# Reading a minibinder's interface with a bacterial PIN domain protein

The target is a bacterial PIN domain protein, and the starting design is a 93-residue minibinder. All structures and binding effects here come from computation rather than measurement.

Target sequence: MKILVDANIALDVLLQRQSFYVSATKVLGLSKGGIELFISASTITDIYYIVRRGLKSKETAIALLKNLLTSVDIAAVTGSEIRQAIDLEWSDFEDAVQYATGENIAVDYIVTRNTSDYTSAALPVVTPDELLGIIISNA

Starting design: DEDEERREEVREYLRFAFIFLTSLGLELLDFEFDNEDEDRFLEKNLNFAEYFRQLLQEVEDADPDDPDDLEEILEEARRKFEEFKELLEEFRQ

The binder presents two helices and a connecting loop. Helix 1 lays Phe18, Ile19 and Thr22 against target Leu64, while Arg15 reaches the backbone of target Lys56. The loop runs past target Thr25 to Leu30 and meets the target's C-terminal helix. Binder helix 2 covers target Tyr21 and Val22, flanked by salt bridges from Asp39 to target Lys26 and from Glu60 to target Lys56.

Each round makes substitutions in the incumbent, the best design so far, and is judged against it.

## The loop and its flanking helices

Round 1. Leu26, in helix 1, touches target Leu28 and Asn67; loop residue Leu29 touches target Thr25, Lys26 and Gly29. If we introduce Leu26Met + Leu29Pro, should we expect improvement?

Result: No, expect a large decline. No reliable pose emerges. Proline may distort the loop, though methionine could also contribute.

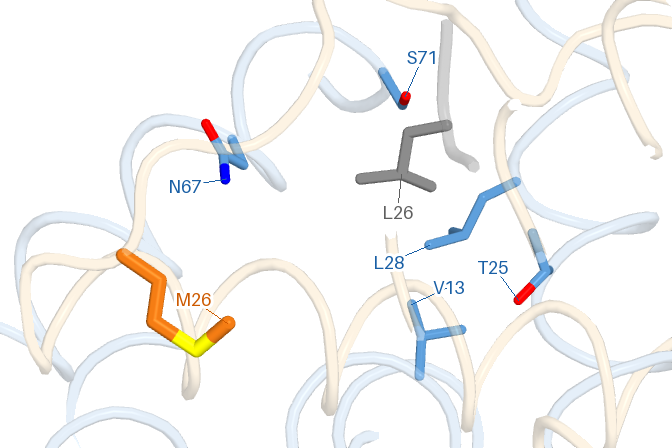
Leu26Met, overlaid on the incumbent's pose near target Leu28 and Asn67, with the old side chain gray, the new orange and target residues blue. In every panel, a dashed line is a polar contact in that particular model; the text goes by what most predictions agree on, which may be fewer bonds.

Round 2. In helix 2, Leu46 covers target Tyr21, Val22 and Thr25, and Asn47 hydrogen-bonds to that tyrosine. Should we prioritize Leu46Gln + Asn47Asp?

Result: No particular reason; predicted binding is about unchanged. Asp47 has no lasting contact, but Gln46 hydrogen-bonds to the backbone of target Gln16 and Arg17, perhaps offsetting lost packing.

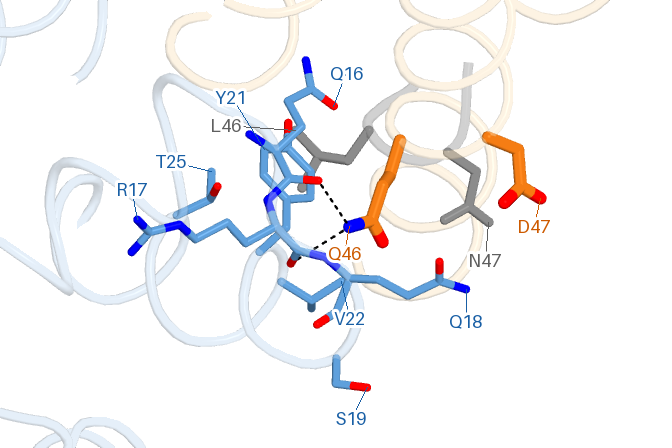
Leu46Gln + Asn47Asp near target Gln16, Arg17 and Tyr21.

Round 3. Arg15 bonds to target Lys56's backbone and touches Ser57; the loop's Phe33 meets target Lys26, Leu132 and Ile136. Would Arg15Ile + Phe33Trp make the binder better?

Result: Probably not; it looks worse, and its placement is uncertain. Isoleucine cannot supply arginine's hydrogen bond, and tryptophan may be too bulky.

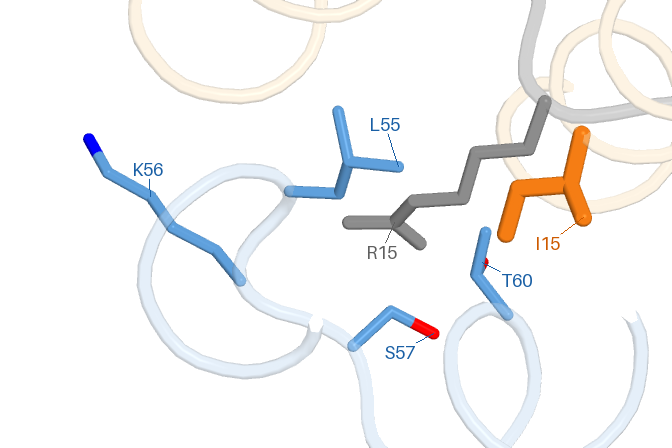
Arg15Ile beside target Lys56 and Ser57.

Round 4. Phe18 nestles among target Leu14, Leu15, Gln16, Leu55 and Leu64, while helix 2's Glu60 pairs with target Lys56. Does Phe18Leu + Glu60Asp render the binder less effective?

Result: No, it is predicted to be about equally effective. Asp60 keeps the salt bridge, while Leu18 only grazes target Gln16. New contacts from binder Arg15, Thr22 and Leu26 may compensate.

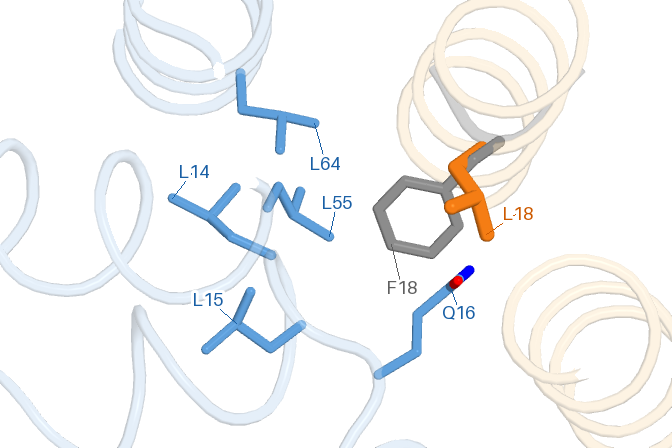
Phe18Leu among target Leu14, Gln16 and Leu64.

Round 5. Helix 1's Ser23 brushes target Asn67, and Leu29 lies over target Thr25 and Gly29. Does Ser23Gly + Leu29Glu leave the target more firmly bound?

Result: No, far less firmly in the prediction, which finds no dependable pose. Glycine can weaken a helix, and glutamate may resist lying against this uncharged spot.

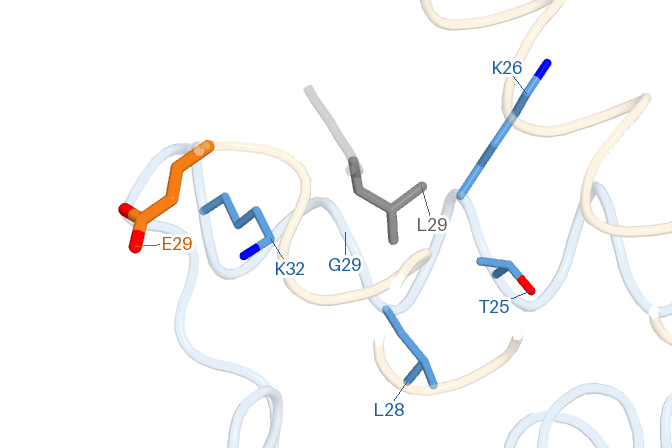
Leu29Glu, overlaid on the incumbent's pose near target Thr25 and Gly29.

Round 6. Phe18 occupies the target's leucine-rich patch, and Asn47 bonds to target Tyr21. Suppose we are ordering Phe18Asn + Asn47Val: does it bind better or worse?

Result: Worse; predicted binding drops and the pose is unresolved. Asparagine probably suits the greasy patch poorly, and valine's side chain cannot hydrogen-bond.

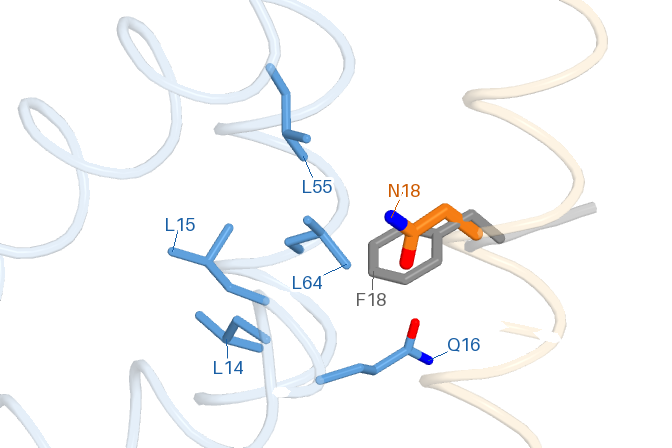
Phe18Asn near target Leu14, Leu55 and Leu64.

Round 7. In the loop, Leu29 and Phe33 both touch target Lys26, with Phe33 also reaching target Leu132 and Ile136. Should we expect Leu29Ile + Phe33Leu to improve the binder?

Result: No, expect no meaningful change. Ile29 only skims target Lys32 and Leu33 disengages, while helix 1 gains contacts. Neither original side chain seems essential.

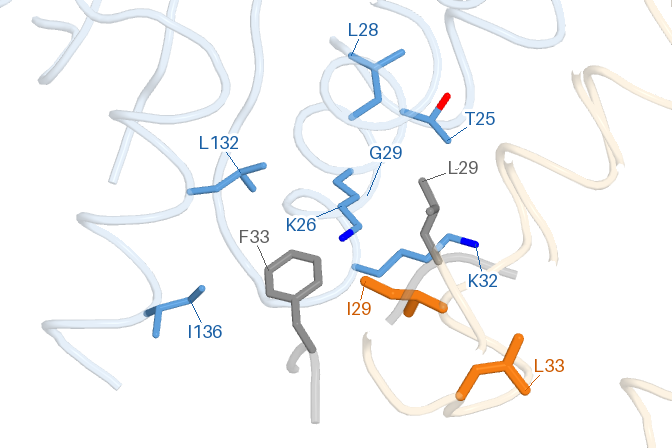
Leu29Ile + Phe33Leu near target Lys26, Lys32 and Ile136.

## Helix 2 and the middle of helix 1

Round 8. Asn47 bonds to target Tyr21, and Arg53 rests on target Leu15 and bonds to its backbone. Does Asn47Trp + Arg53Ser deserve priority?

Result: No, deprioritize it; predicted binding falls, with no trustworthy pose. Tryptophan may crowd the tyrosine, and serine may be too short to reach the leucine.

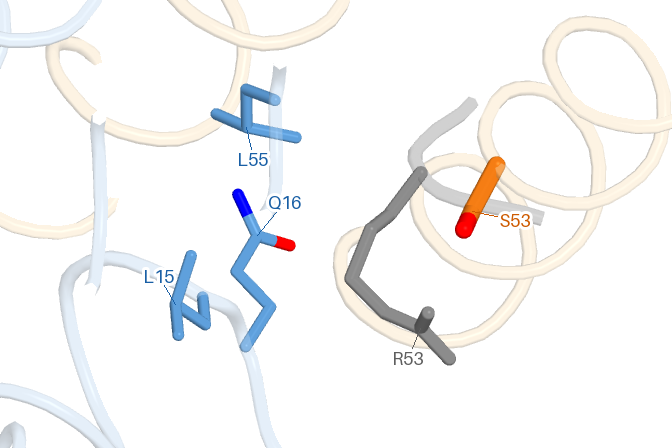
Arg53Ser near target Leu15 and Gln16.

Round 9. Ile19 contacts target Thr60, Ala63 and Leu64, while helix 2's Glu43 touches target Val22. Would Ile19Val + Glu43His make the binder better?

Result: Probably, yes, and this becomes the incumbent. Val19 keeps target Leu64, His43 keeps target Val22, and binder Arg15 adds a bond to target Leu55's backbone. The smaller valine may let helix 1 settle, but neither substitution is isolated.

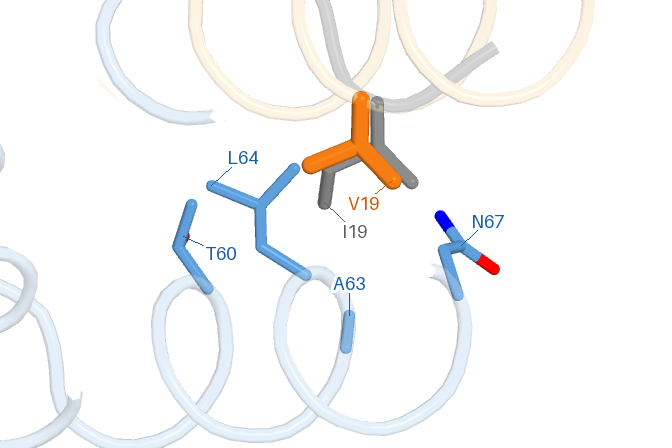
Ile19Val facing target Thr60, Ala63 and Leu64.

Round 10. Helix 1's Arg11 has no persistent target contact; Glu50 touches target Gln16 and Tyr21. Does Arg11Lys + Glu50Ser make the binder less effective?

Result: No, it is modelled as about equally effective and is not kept. Lys11 stays uninvolved and Ser50 still touches target Tyr21, suggesting glutamate's charge is dispensable here.

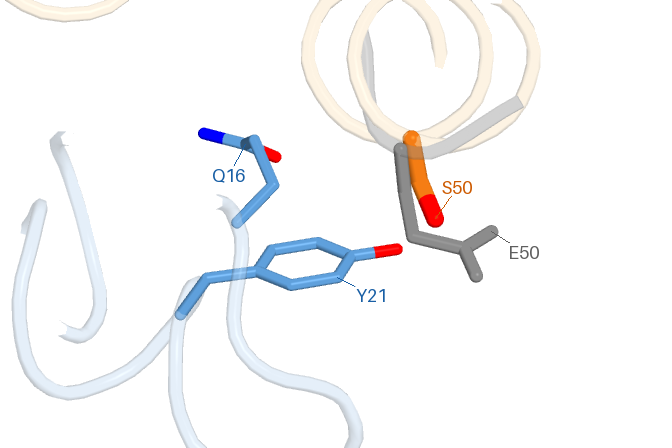
Glu50Ser beside target Gln16 and Tyr21.

Round 11. Thr22 rests on target Leu64, and Arg53 now leans on target Leu55. Is the target held more firmly with Thr22Ile + Arg53His?

Result: Yes, far more firmly by prediction, and both substitutions carry forward. Ile22 spans target Gln16 and Leu64, His53 lies against target Leu15, and binder Glu50 gains a hydrogen bond to target Tyr21. Replacing threonine's hydroxyl with hydrocarbon plausibly suits the leucine surface, though histidine may share the credit.

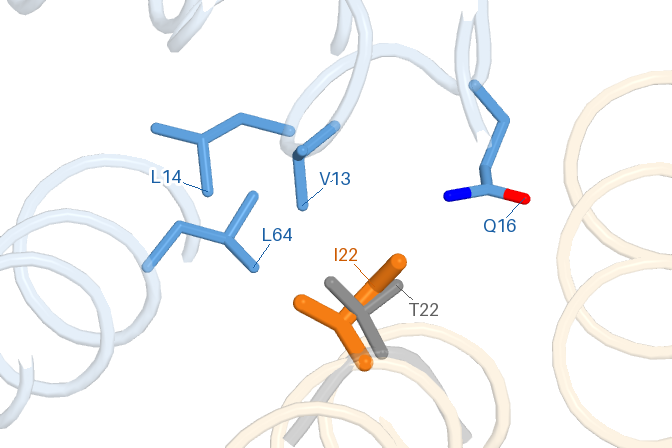
Thr22Ile near target Leu14, Gln16 and Leu64.

## Around binder Leu46 and Arg15

Round 12. The loop's Phe31 lightly touches target Gly29, Leu30 and Lys32; Leu46 covers target Tyr21, Val22 and Thr25. Does Phe31Tyr + Leu46Val bind better or worse?

Result: Much worse, by prediction. Tyr31 stays peripheral, while Val46 shifts toward target Gln16 and Gln18, keeping Tyr21. Binder Asn47 and Glu50 lose their bonds to that tyrosine, suggesting helix 2 has slipped.

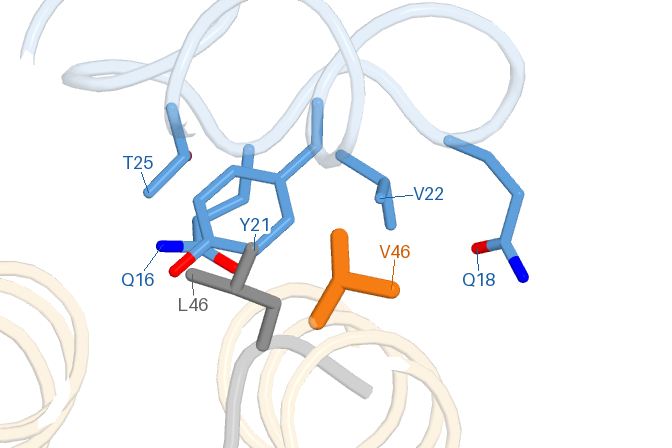
Leu46Val near target Gln18, Tyr21 and Val22.

Round 13. Arg15 now bonds to the backbone of target Leu55 and Lys56, and helix 2's Gln57 grazes target Gly54. If we introduce Arg15Lys + Gln57Asn, should we expect improvement?

Result: No, expect a decline. Lys15 retains only a contact with target Ser57, and Asn57 loses touch. Positive charge alone apparently cannot replace arginine's forked hydrogen-bonding tip.

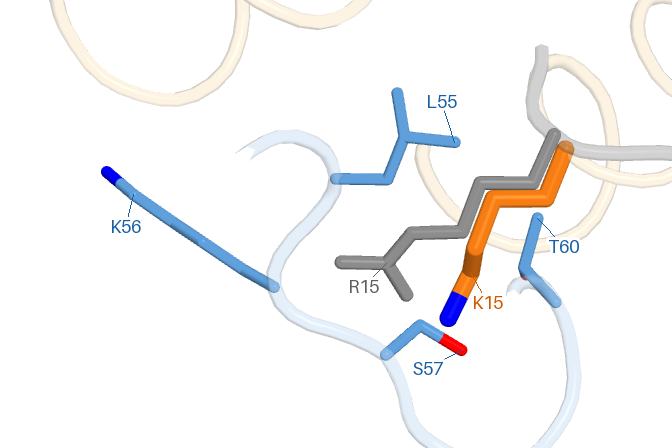
Arg15Lys near target Leu55, Lys56 and Ser57.

Round 14. Leu46 and Asn47 both engage target Tyr21, through packing and a hydrogen bond respectively. Should we prioritize Leu46Gln + Asn47Ile?

Result: No; predicted binding falls sharply. Gln46 bonds to the target backbone as in round 2, Ile47 finds no stable partner, and binder Arg15 loses its backbone bonds. The contrast with round 2 casts suspicion on isoleucine, although the incumbent has also changed.

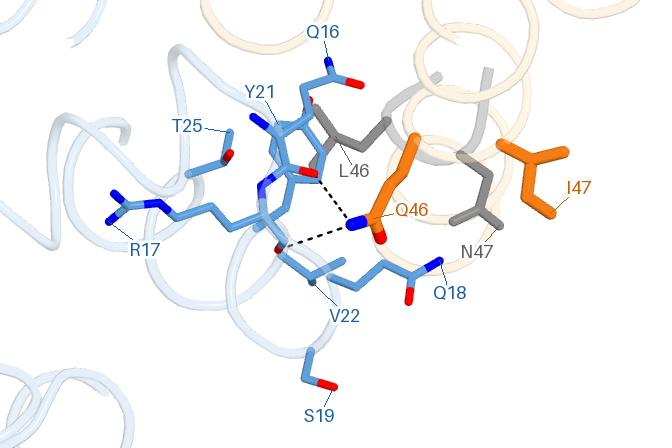
Leu46Gln + Asn47Ile near target Gln16, Arg17 and Tyr21.

Round 15. Arg15 grips the target backbone at Leu55 and Lys56, and Ile22 touches target Gln16 and Leu64. Would Arg15Tyr + Ile22Met make the binder better?

Result: Probably not; it looks far worse, without a convincing pose. Tyrosine cannot reproduce arginine's bonding pattern, and flexible methionine may fit less snugly than isoleucine.

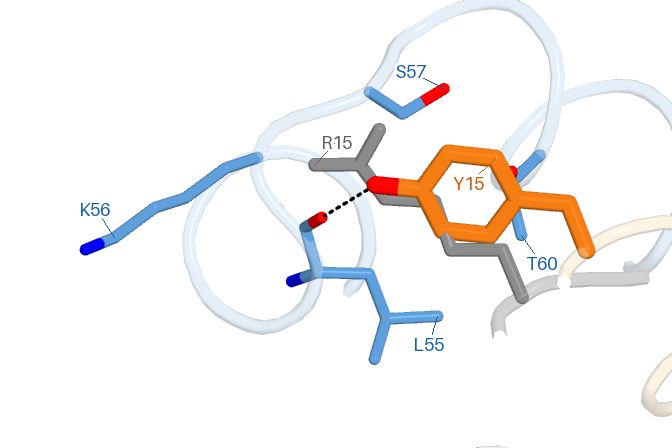
Arg15Tyr near target Leu55, Lys56 and Thr60.

Round 16. Leu26 meets target Leu28 and Asn67, while Leu46 sits over target Tyr21, Val22 and Thr25. Does Leu26Tyr + Leu46Ser render the binder less effective?

Result: Yes, far less effective in the model. Tyr26 adds contacts with target Val13, Thr25 and Ser71 and bonds to Asn67's backbone, but Ser46 keeps only target Tyr21, and binder Arg15 loses its backbone bonds. Local gains may come at the cost of the overall fit.

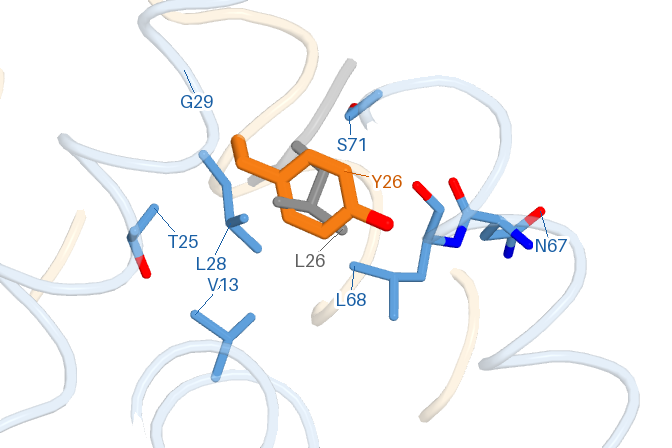
Leu26Tyr among target Val13, Leu28, Asn67 and Ser71.

## Where helix 1 meets the loop

Round 17. Leu29 lies on target Thr25 and Gly29, and Glu50 touches and hydrogen-bonds to target Tyr21. Does Leu29Ala + Glu50Ser hold the target more firmly?

Result: Yes, a firmer hold is predicted, making this the incumbent. Ala29 touches target Thr25, and its backbone bonds to target Lys32. Ser50 bonds to target Gln18, and binder Phe31 packs against target Leu30, Ile135 and Ile136. Alanine may let the loop sit closer; Glu50Ser changed little in round 10, but in a different context.

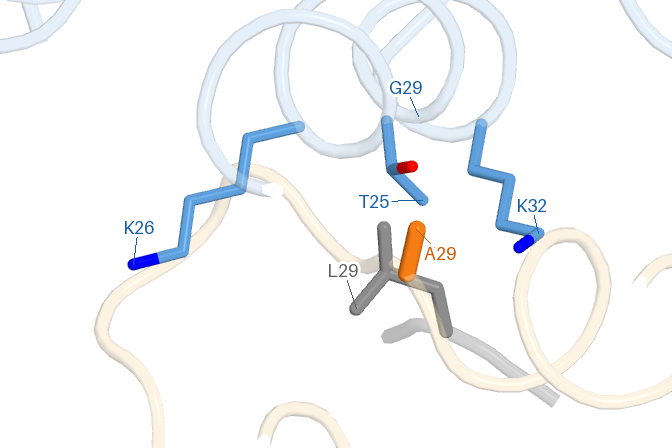
Leu29Ala near target Thr25, Gly29 and Lys32.

Round 18. Leu26 touches target Leu28 and Asn67, and its backbone bonds to target Lys32; helix 2's Leu42 rests against target Lys26. Does Leu26Gln + Leu42Gln bind better or worse?

Result: Predicted binding is far worse, and no clear pose forms. Polar amides probably replace these hydrocarbon contacts poorly.

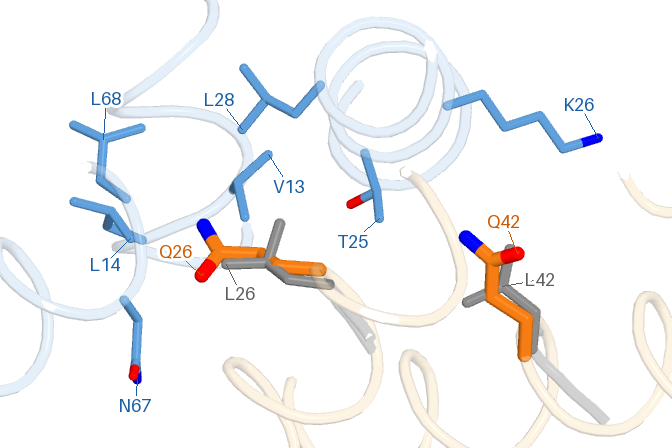
Leu26Gln + Leu42Gln, overlaid on the incumbent's pose near target Lys26, Leu28 and Asn67.

Round 19. Ile22 packs against target Gln16 and Leu64, while binder Leu28, in helix 1, only brushes target Lys32. Should we expect Ile22Asp + Leu28Lys to improve the binder?

Result: No, expect a steep decline, with the pose left uncertain. Burying aspartate against leucine is likely costly, and the new lysine may repel target Lys32.

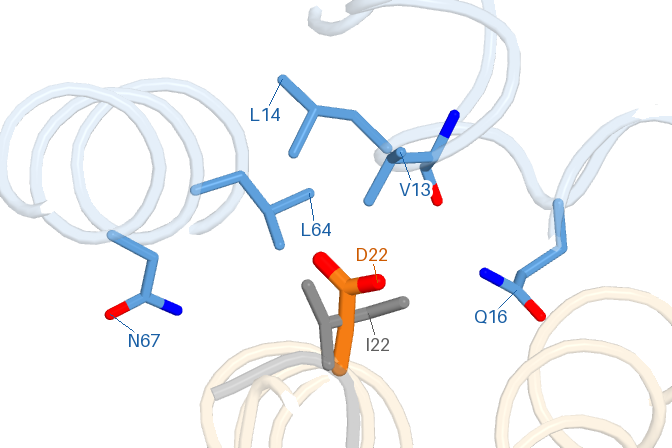
Ile22Asp, overlaid on the incumbent's pose near target Leu14, Gln16 and Leu64.

## What this target wants from a binder

The best design comes from round 17 and carries Ile19Val + Thr22Ile + Leu29Ala + Glu43His + Glu50Ser + Arg53His. Its interface is confidently modelled, and its predicted binding is far better than the starting design's.

Final design: DEDEERREEVREYLRFAFVFLISLGLELADFEFDNEDEDRFLHKNLNFASYFHQLLQEVEDADPDDPDDLEEILEEARRKFEEFKELLEEFRQ

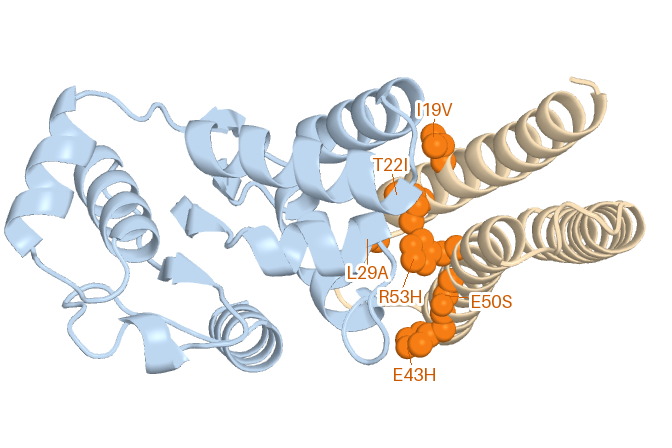
The final complex, with the target pale blue, the binder pale orange and side chains that differ from the start as orange spheres.

Because substitutions came in pairs, individual preferences remain inferences. On binder helix 1, the predictions favor hydrophobic side chains around target Leu64: phenylalanine at 18 (leucine is tolerated), valine at 19 and isoleucine at 22. They also favor Leu26 against target Leu28, and Arg15 bonding to the target backbone at Leu55 and Lys56. In the binder's loop, they favor a small Ala29, with Phe31 against the target's C-terminal helix.

On binder helix 2, they favor Leu46 over target Tyr21 and Val22, a small polar residue at 47, and Leu42, His43, Ser50 and His53 alongside. Acidic residues at 39 and 60 pair with target Lys26 and Lys56.

The predictions argue against replacing binder Arg15 or Leu26, putting asparagine at 18 or aspartate at 22, using proline or glutamate at 29, shrinking Leu46, or making position 47 hydrophobic.